# A minibinder against an Aha1-like domain, residue by residue

The surface covered by the binder was built largely from target strands, with loops and helical segments around them. It offered aromatic and aliphatic side chains for packing, with polar groups among them and a glutamate-rich loop alongside. The target was the Activator of Hsp90 ATPase homologue 1/2-like C-terminal domain-containing protein from Bacteroidota, and the binder was a three-helix miniprotein of 64 residues.

Target sequence: MATNISKITINATVQKVWDVLTKPEFVKLWQFGSELQTTWKVNSDIKFITEWEGQTFKQWGKVLEMRQNELIKYSLFAPRPDLEDKPENYFVMNYVLTNNNGKTKLEIIQEDNRPNAIQEEEQGEENPILKSLKEIAETN

Starting binder sequence: QKTFMEFAKEVLKEIFEQSPEMFLALLALLKQLKKAKGGSKEKREKIISEIIKLIRRYLEAKYQ

Predicted complex (target, then binder):
């Protein structure tokens, strides 16, 4: 089991950060081309599609919990040849938003219960995805 | 260039299987490196350094 945490403070409201996290046009920006397909209704499908250099990368899961401006939680399967498409082989992704004096504290929590899960050190603004997400939220 | 990019693409496929967030981070850096083709040597070297740092962190985490 691994729990990989990324944290960043964003100079924007929780509503703005929520929009950047949930609207496909913004997701395509901070994820550098990923296409998000979902209705965000609990128990509906969620899919990310990324194409690069003639290769297609697909990840899919289910929306588990949505609390407006506070929490996004979904399961996510990244295909791996040795793993069946079964719930125990999914990541659980959490995006936690906290209002901090008019700014947003964002925590991204990647739970991994798969065989040979990799535990990483906590990440912050040095991570290019978190940096991009912050820039998009602060300028849009 | 060719050898480094081919190596990085193979690592990208492996990381895709292991970490959604790290996959996106590496992909972002690889896209930046490709966009910097024909640009300054200094800019390309900085991006390559960031890619190497990410791959090193991945390998250290995997084999610890």
């Amino acid at each position: 089991m691994a729990t990989n945490i990324s944290k960043i403070t964003i100079n924007a409201t929780v509503q703005k950060v929520w929009d950047v996290l949930t609207k496909p046009e913004f997701v395509k920006l901070w994820q550098f081309g990923s296409e998000l397909q979902t209705t965000w209704k609990v128990n509906s499908d969620i899919k990310f599609i990324t194409e690069w250099e003639g290769q297609t990368f697909k990840q899919w899961g289910k929306v588990l919990e949505m609390r407006q401006n506070e929490l996004i939680k979904y399961s996510l399967f990244a295909p791996r040849p040795d793993l069946e498409d079964k719930p125990e082989n999914y990541f659980v992704m959490n995006y936690v938003l906290t209002n901090n004096n008019g700014k947003t504290k964002l925590e991204i929590i990647q739970e991994d219960n798969r065989p040979n899960a990799i535990q990483e050190e906590e990440q912050g603004e040095e991570n290019p995805i978190l940096k991009s997400l912050k820039e998009i939220a602060e300028t849009n | 260039q060719k050898t480094f990019m081919e190596f990085a693409k193979e690592v990208l496929k492996e990381i895709f299987e292991q970490s959604p967030e790290m996959f996106l981070a590496l992909l972002a850096l690889l896209k930046q490196l490709k966009k910097a083709k024909g640009g300054s040597k200094e800019k390309r070297e900085k991006i390559i350094s960031e890619i190497i740092k990410l791959i090193r962190r991945y390998l250290e985490a995997k084999y610890q």

All structures and binding outcomes described here were predicted by a model rather than measured.

Each trial made one mutation in the template, meaning the best design up to that point, and was compared with it. Target residues are labelled as such, and all others belong to the binder.

## Helix 2 and the loop leading into it

In trial 1, A25->G left the design about as likely to bind, by the model. The helix 2 alanine had rested against target P128, whereas glycine, with no side chain, only grazed target P128 and I129. Elsewhere, A61 came to lie against target E120. The methyl group seemed to matter little, and the template kept alanine.

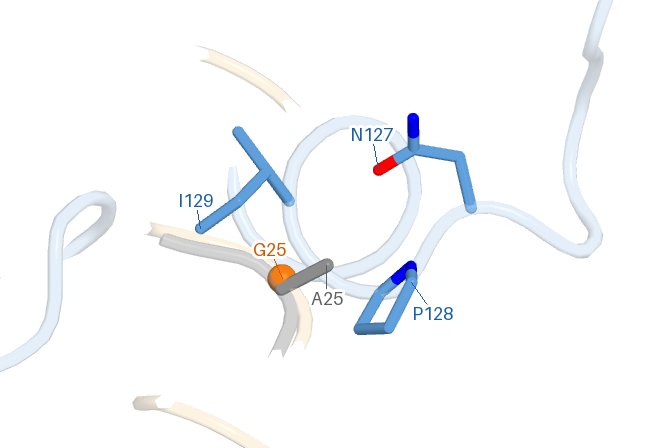
A25->G beside target N127, P128 and I129, with the old side chain in gray, the new one in orange and target residues in blue. These views use one predicted model apiece and draw its polar contacts as dashes; the discussion ignores those that don't recur across predictions.

In trial 2, M22->T made the design more likely to bind, by the model. Near the start of helix 2, methionine had packed against target E120, and threonine formed a hydrogen bond with that residue instead. A61 also settled against target E120, while Q18 lost a backbone hydrogen bond to target R114.

A compact side chain may suit this acidic loop better than a long, nonpolar one, although the trial did not separate size from hydrogen bonding. T22 was carried forward in the template.

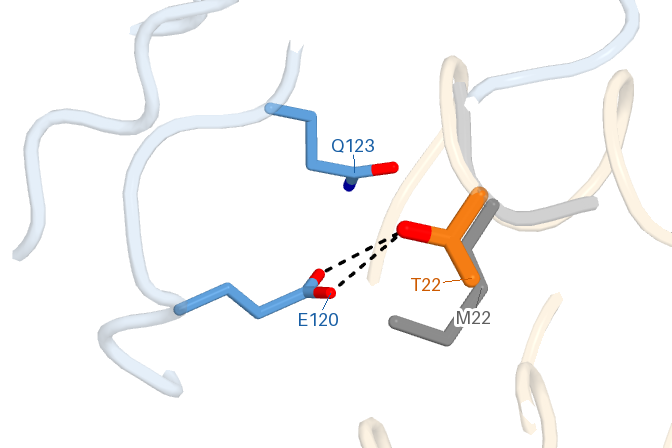
M22->T with target E120 and Q123.

Trial 3 introduced S19->F, and the model judged the design less likely to bind. From the loop between helices 1 and 2, serine had hydrogen bonded to target Q110 and E120. Phenylalanine has no hydroxyl, and it lay against target N4, I118 and E120 instead. The neighbouring P20 and E21 also lost contacts with target Q110.

New contacts formed at F16 and Q18, but the result suggested that a bulky ring was a poor substitute for a small polar group at this turn. Serine stayed.

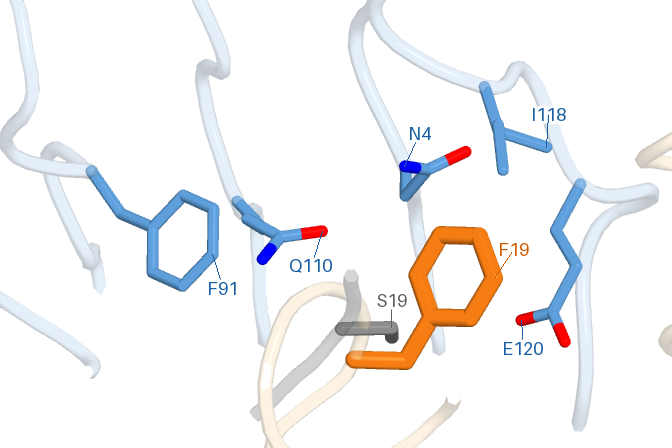
S19->F among target N4, F91, Q110, I118 and E120.

With E21->I, in trial 4, the design became more likely to bind, according to the model. This helix 2 glutamate had hydrogen bonded to target S6 and N127. Isoleucine exchanged those bonds for packing against the target strand residues I108 and Q110, and it kept the backbone hydrogen bond to the latter. In addition, T22 gained a hydrogen bond to target Q123, A28 met target P128, and R57 formed a salt bridge with target E121.

A branched hydrocarbon probably suited the surface around target I108 better than a carboxylate, which is costly to remove from water. I21 joined T22 in the template.

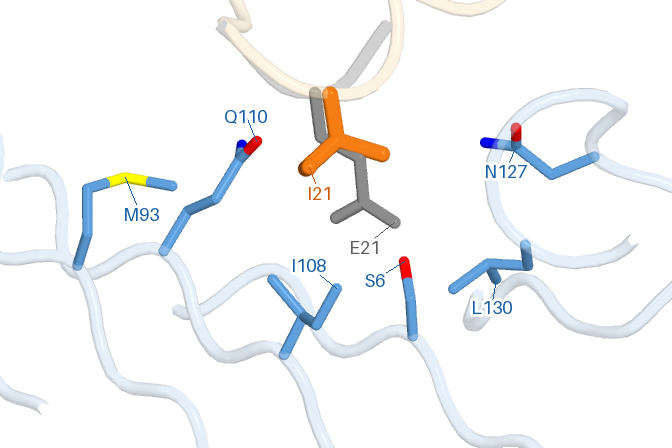
E21->I with target S6, M93, I108, Q110, N127 and L130.

## Helix 3 and the acidic loop

Trial 5 reversed a charge with E60->K, and the predicted likelihood of binding hardly moved. Glutamate had made no lasting contact with the target. Lysine formed a salt bridge with target E121, but R57 lost its own bridge to that residue. One positive group appeared simply to replace another, and the mutation was not kept.

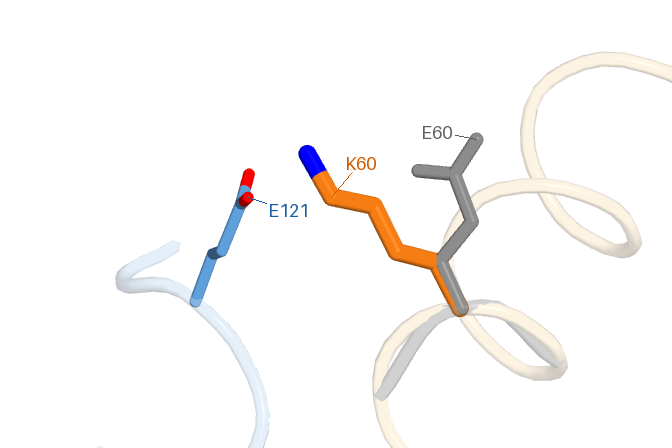
E60->K next to target E121.

Y63->N, in trial 6, made binding neither more nor less likely, by the model. At this position near the binder's C terminus, neither the aromatic ring nor the small amide touched the target consistently, which probably explained the indifference. The template was unchanged.

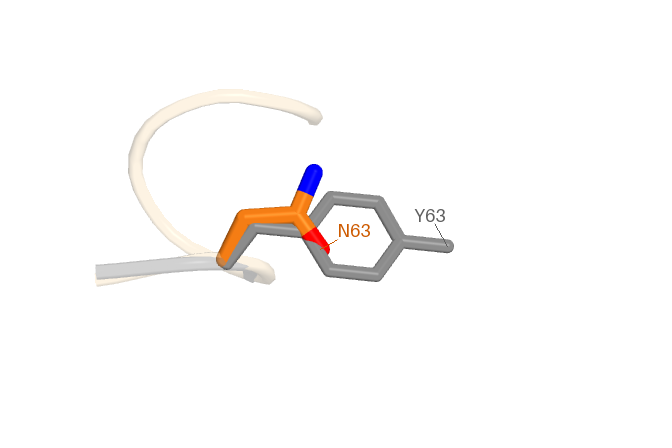
Y63->N, with no target residue near enough to be drawn.

## Either side of the turn between helices 1 and 2

For F16->H, in trial 7, the model found the design about as likely to bind as the template. Phenylalanine in helix 1 had lain against target F57, Q59, A78 and P79. Histidine kept the packing with target F57 and Q59 and added side-chain and backbone hydrogen bonds to the latter. These polar contacts may have offset the smaller ring's loss of the target loop residues. F16 was retained.

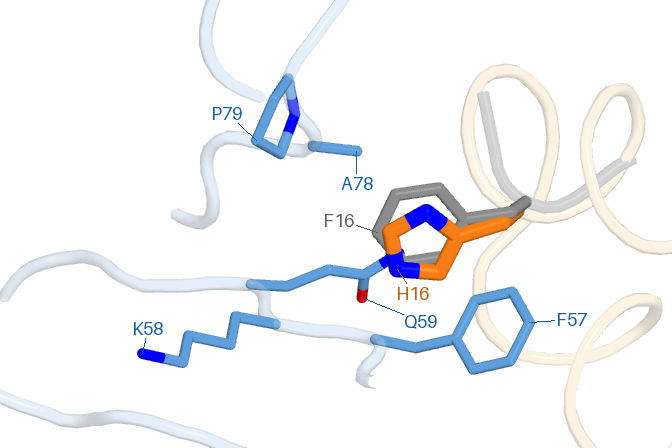
F16->H with target F57, K58, Q59, A78 and P79.

Trial 8 tested P20->E, with no clear change in the predicted chance of binding. Proline, at the start of helix 2, had nestled against target L76, F91, M93 and Q110. Glutamate packed only against target M93, but hydrogen bonded to target Q59 and made a backbone hydrogen bond to target Q110.

Nearby, S19 and I21 lost their hydrogen bonds to target Q110, while Q18 gained backbone bonds to target Q110 and R114. The turn seemed able to trade one set of contacts for another, and proline stayed.

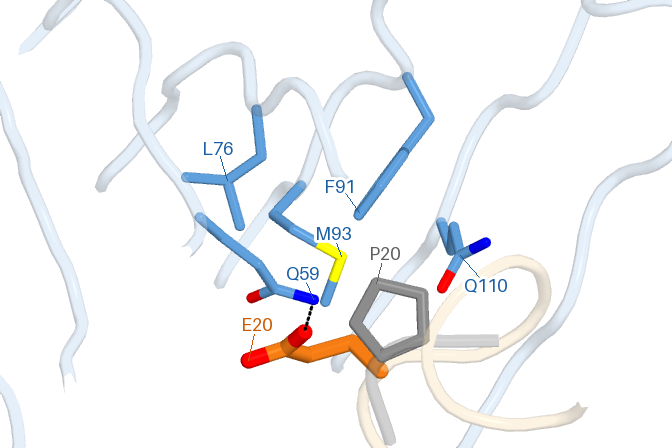
P20->E among target Q59, L76, F91, M93 and Q110.

After Q18->W, in trial 9, binding was about as likely as before, by the model. Glutamine at the end of helix 1 had leaned on target I118. Tryptophan also reached target R80 and N116 and made a backbone hydrogen bond to target R114. However, F16 drew away from target A78, and L27 from target T50. Gains and losses may have cancelled, and the template kept glutamine.

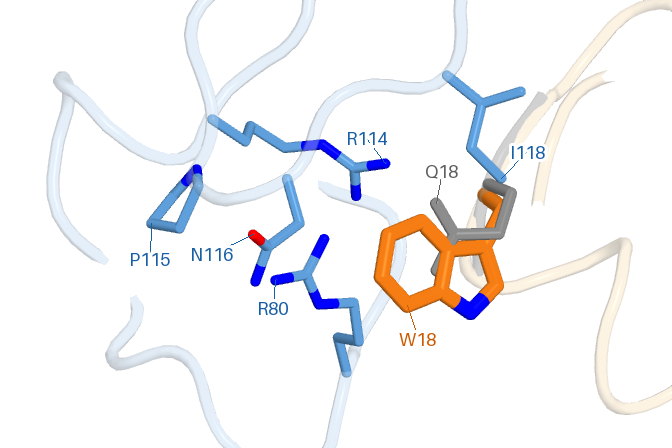
Q18->W beside target R80, R114, P115, N116 and I118.

## Around target W52

In trial 10, K31->I had no appreciable effect on the modelled likelihood of binding. The helix 2 lysine had packed against target F32 and W52 and hydrogen bonded to the backbone of target F32 and E51. Isoleucine retained only the packing against target W52. The lysine's hydrogen bonds therefore seemed dispensable, perhaps because water could replace them. The mutation was not adopted.

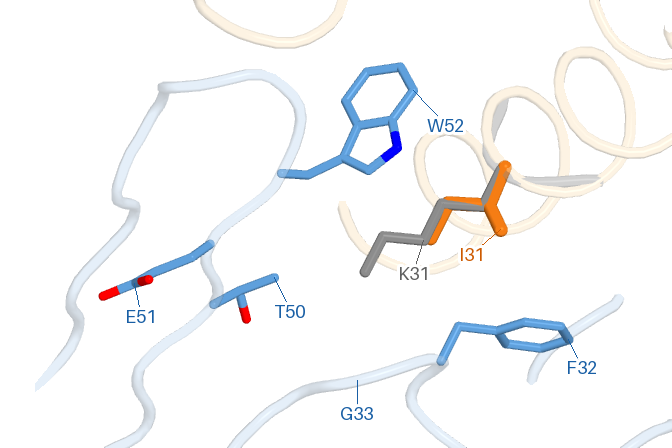
K31->I with target F32, G33, T50, E51 and W52.

K9->Y followed in trial 11, and the model rated the design roughly as likely to bind. In helix 1, lysine had rested on target Q55. Tyrosine kept that contact and also reached target W52. Aromatic rings often pack well together, so the contacts did not explain the lack of benefit. Lysine remained.

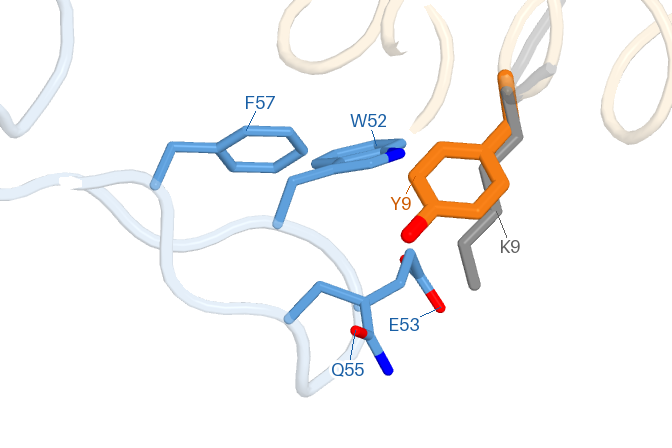
K9->Y near target W52, E53, Q55 and F57.

Trial 12 made K9->L at the same position, and predicted binding was again level with the template. Leucine packed against target W52 in place of target Q55. With charged, aromatic and aliphatic side chains faring alike, this position appeared permissive, and it was left as lysine.

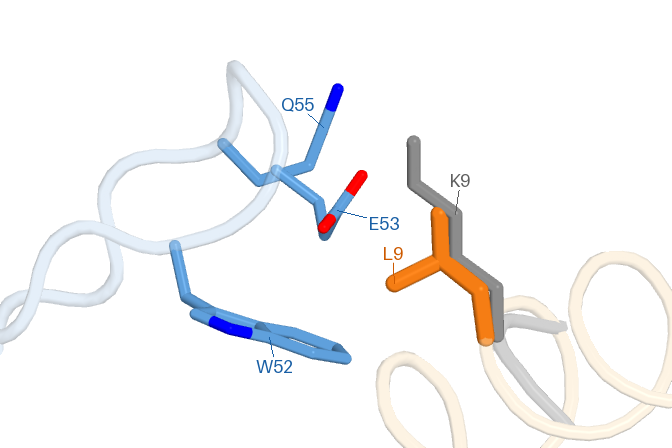
K9->L near target W52, E53 and Q55.

In trial 13, L27->P made the design far less likely to bind, by the model. Leucine, well inside helix 2, had packed against target T50 and W52, and proline touched only the tryptophan. The losses extended back to the turn: S19 lost its hydrogen bond to target E120, P20 its packing against target Q110, and I21 its backbone bond to that glutamine.

Proline lacks the amide hydrogen needed within a helix. A distorted helix 2 was thus a more plausible cause than the missing contact with target T50 alone. Leucine was kept.

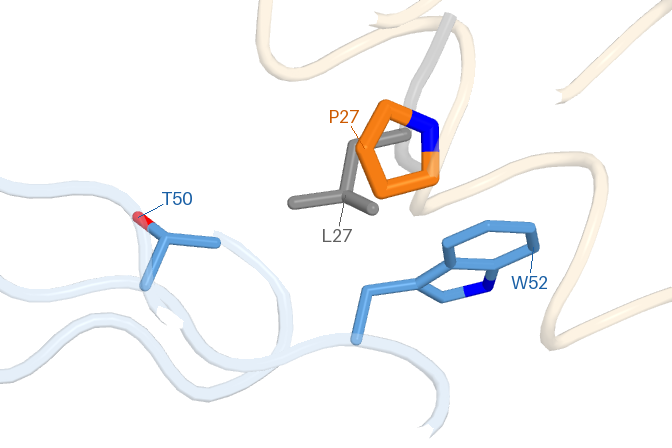
L27->P with target T50 and W52.

## The target's charged loops

Q18->E, in trial 14, left the model's estimate of binding essentially unchanged. Glutamate still lay against target I118 and added salt bridges to target R80 and R114. Meanwhile, R57 lost its bridge to target E121, and K31 its bond to the backbone of target E51. The negative charge suited the nearby arginines but brought no net advantage, so Q18 stayed.

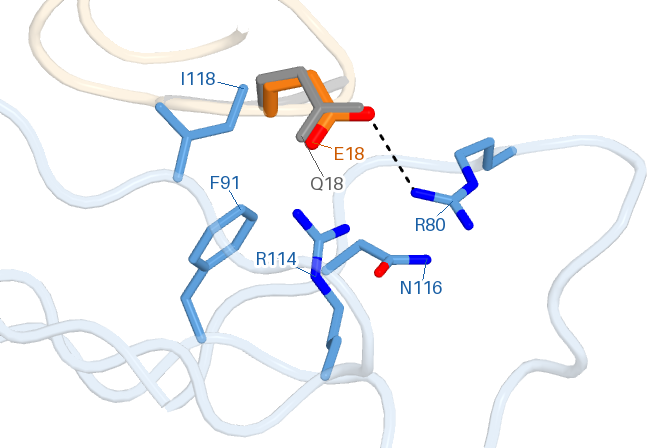
Q18->E with target R80, F91, R114, N116 and I118.

With R57->H, in trial 15, the design was about equally likely to bind, by the model. The helix 3 arginine had formed salt bridges with target E121 and E126 and hydrogen bonded to the backbone of target E122. Histidine hydrogen bonded to target E120 and Q123 and packed against target E121 and Q123. The acidic loop apparently accepted either kind of polar partner, and the template retained arginine.

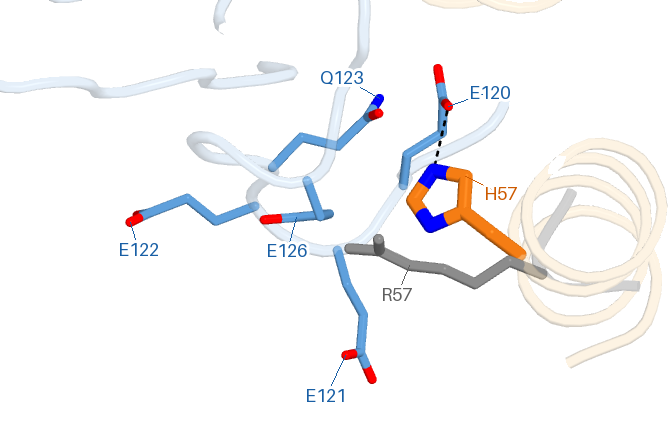
R57->H beside target E120, E121, E122, Q123 and E126.

Trial 16 introduced T22->P, and the predicted likelihood of binding held steady. Threonine's hydrogen bonds to target E120 and Q123 gave way to glancing contacts. P20 lost some packing, while F16 and Q18 gained backbone hydrogen bonds to the target.

Proline is usually tolerated in the first turn of a helix, which may explain the contrast with position 27. The result also suggested that compactness mattered more here than the hydroxyl, unless the new backbone bonds compensated. T22 remained.

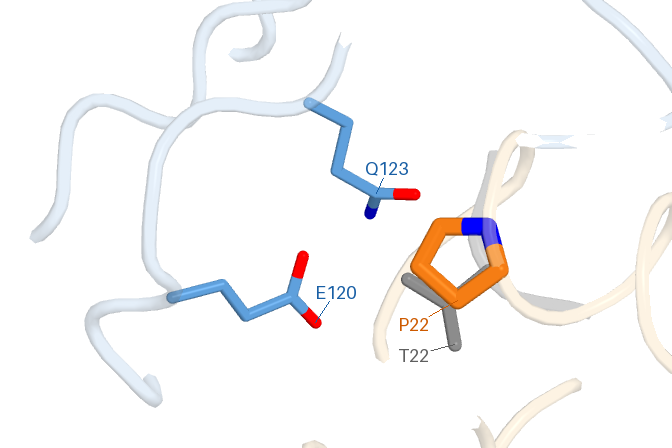
T22->P with target E120 and Q123.

## Opposite ends of the helix 2 contact surface

In trial 17, K34->Y made little difference to how likely the design was to bind, by the model. Lysine had formed a salt bridge with target E53, which tyrosine merely brushed. Ion pairs at the edge of an interface compete with water and often contribute little, as seemed to be the case here. The template kept lysine.

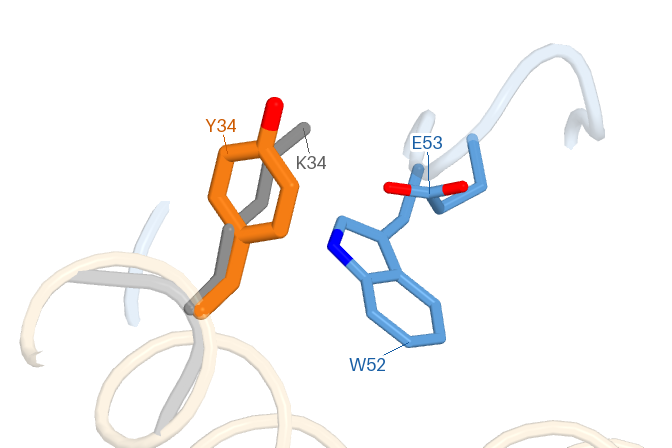
K34->Y next to target W52 and E53.

P20->L, in trial 18, gave a design that the model found about as likely to bind. Of proline's packing partners, target L76, F91, M93 and Q110, leucine kept only the methionine. L20 and Q18 gained backbone hydrogen bonds to target Q110 as S19 and I21 lost their bonds to it. Glutamate had produced a similar exchange, so the rearrangement probably came from removing proline. The mutation was not carried forward.

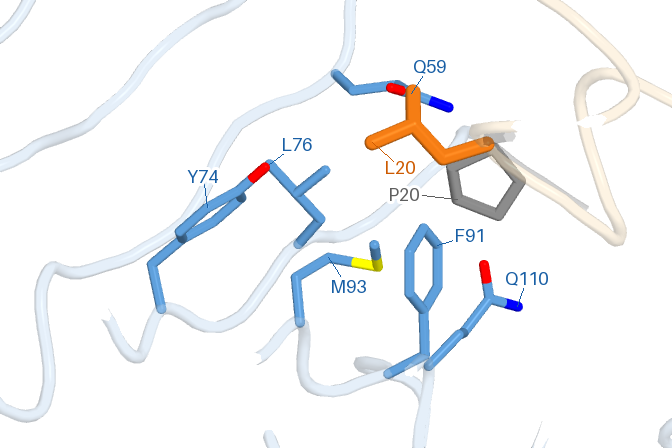
P20->L among target Q59, Y74, L76, F91, M93 and Q110.

## The interface as a whole

The best design was the starting binder with M22->T/E21->I. By the model, it was far more likely to bind than the start, and its interface was predicted with confidence.

Final binder sequence: QKTFMEFAKEVLKEIFEQSPITFLALLALLKQLKKAKGGSKEKREKIISEIIKLIRRYLEAKYQ

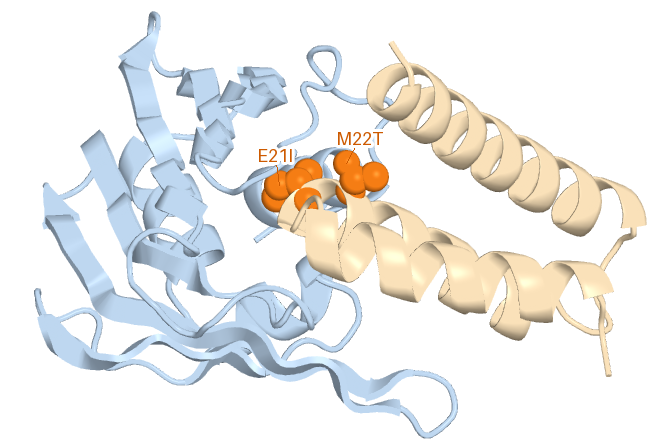
The whole final complex, with the target in pale blue, the binder in pale orange and the mutated side chains I21 and T22 as orange spheres.

The predictions favored a small polar residue at binder position 19, facing target Q110 and E120, a branched hydrophobic one at 21, against target I108, and a compact one at 22, beside the acidic loop. Around these, F16 and F23 covered target F57, and L12, L27 and L30 gathered around target W52. L24, A25, A28 and L29 lined the patch around target P128 and I129. Most of this nonpolar face was never mutated, so its importance was inferred from contacts alone.

Positions 9, 16, 18, 20, 25, 31, 34, 57, 60 and 63 tolerated the replacements tried, and neither new salt bridges nor larger rings there improved predicted binding. The predictions favored avoiding a bulky ring at 19, glutamate at 21 and methionine at 22, and above all keeping proline out of position 27 in the body of helix 2.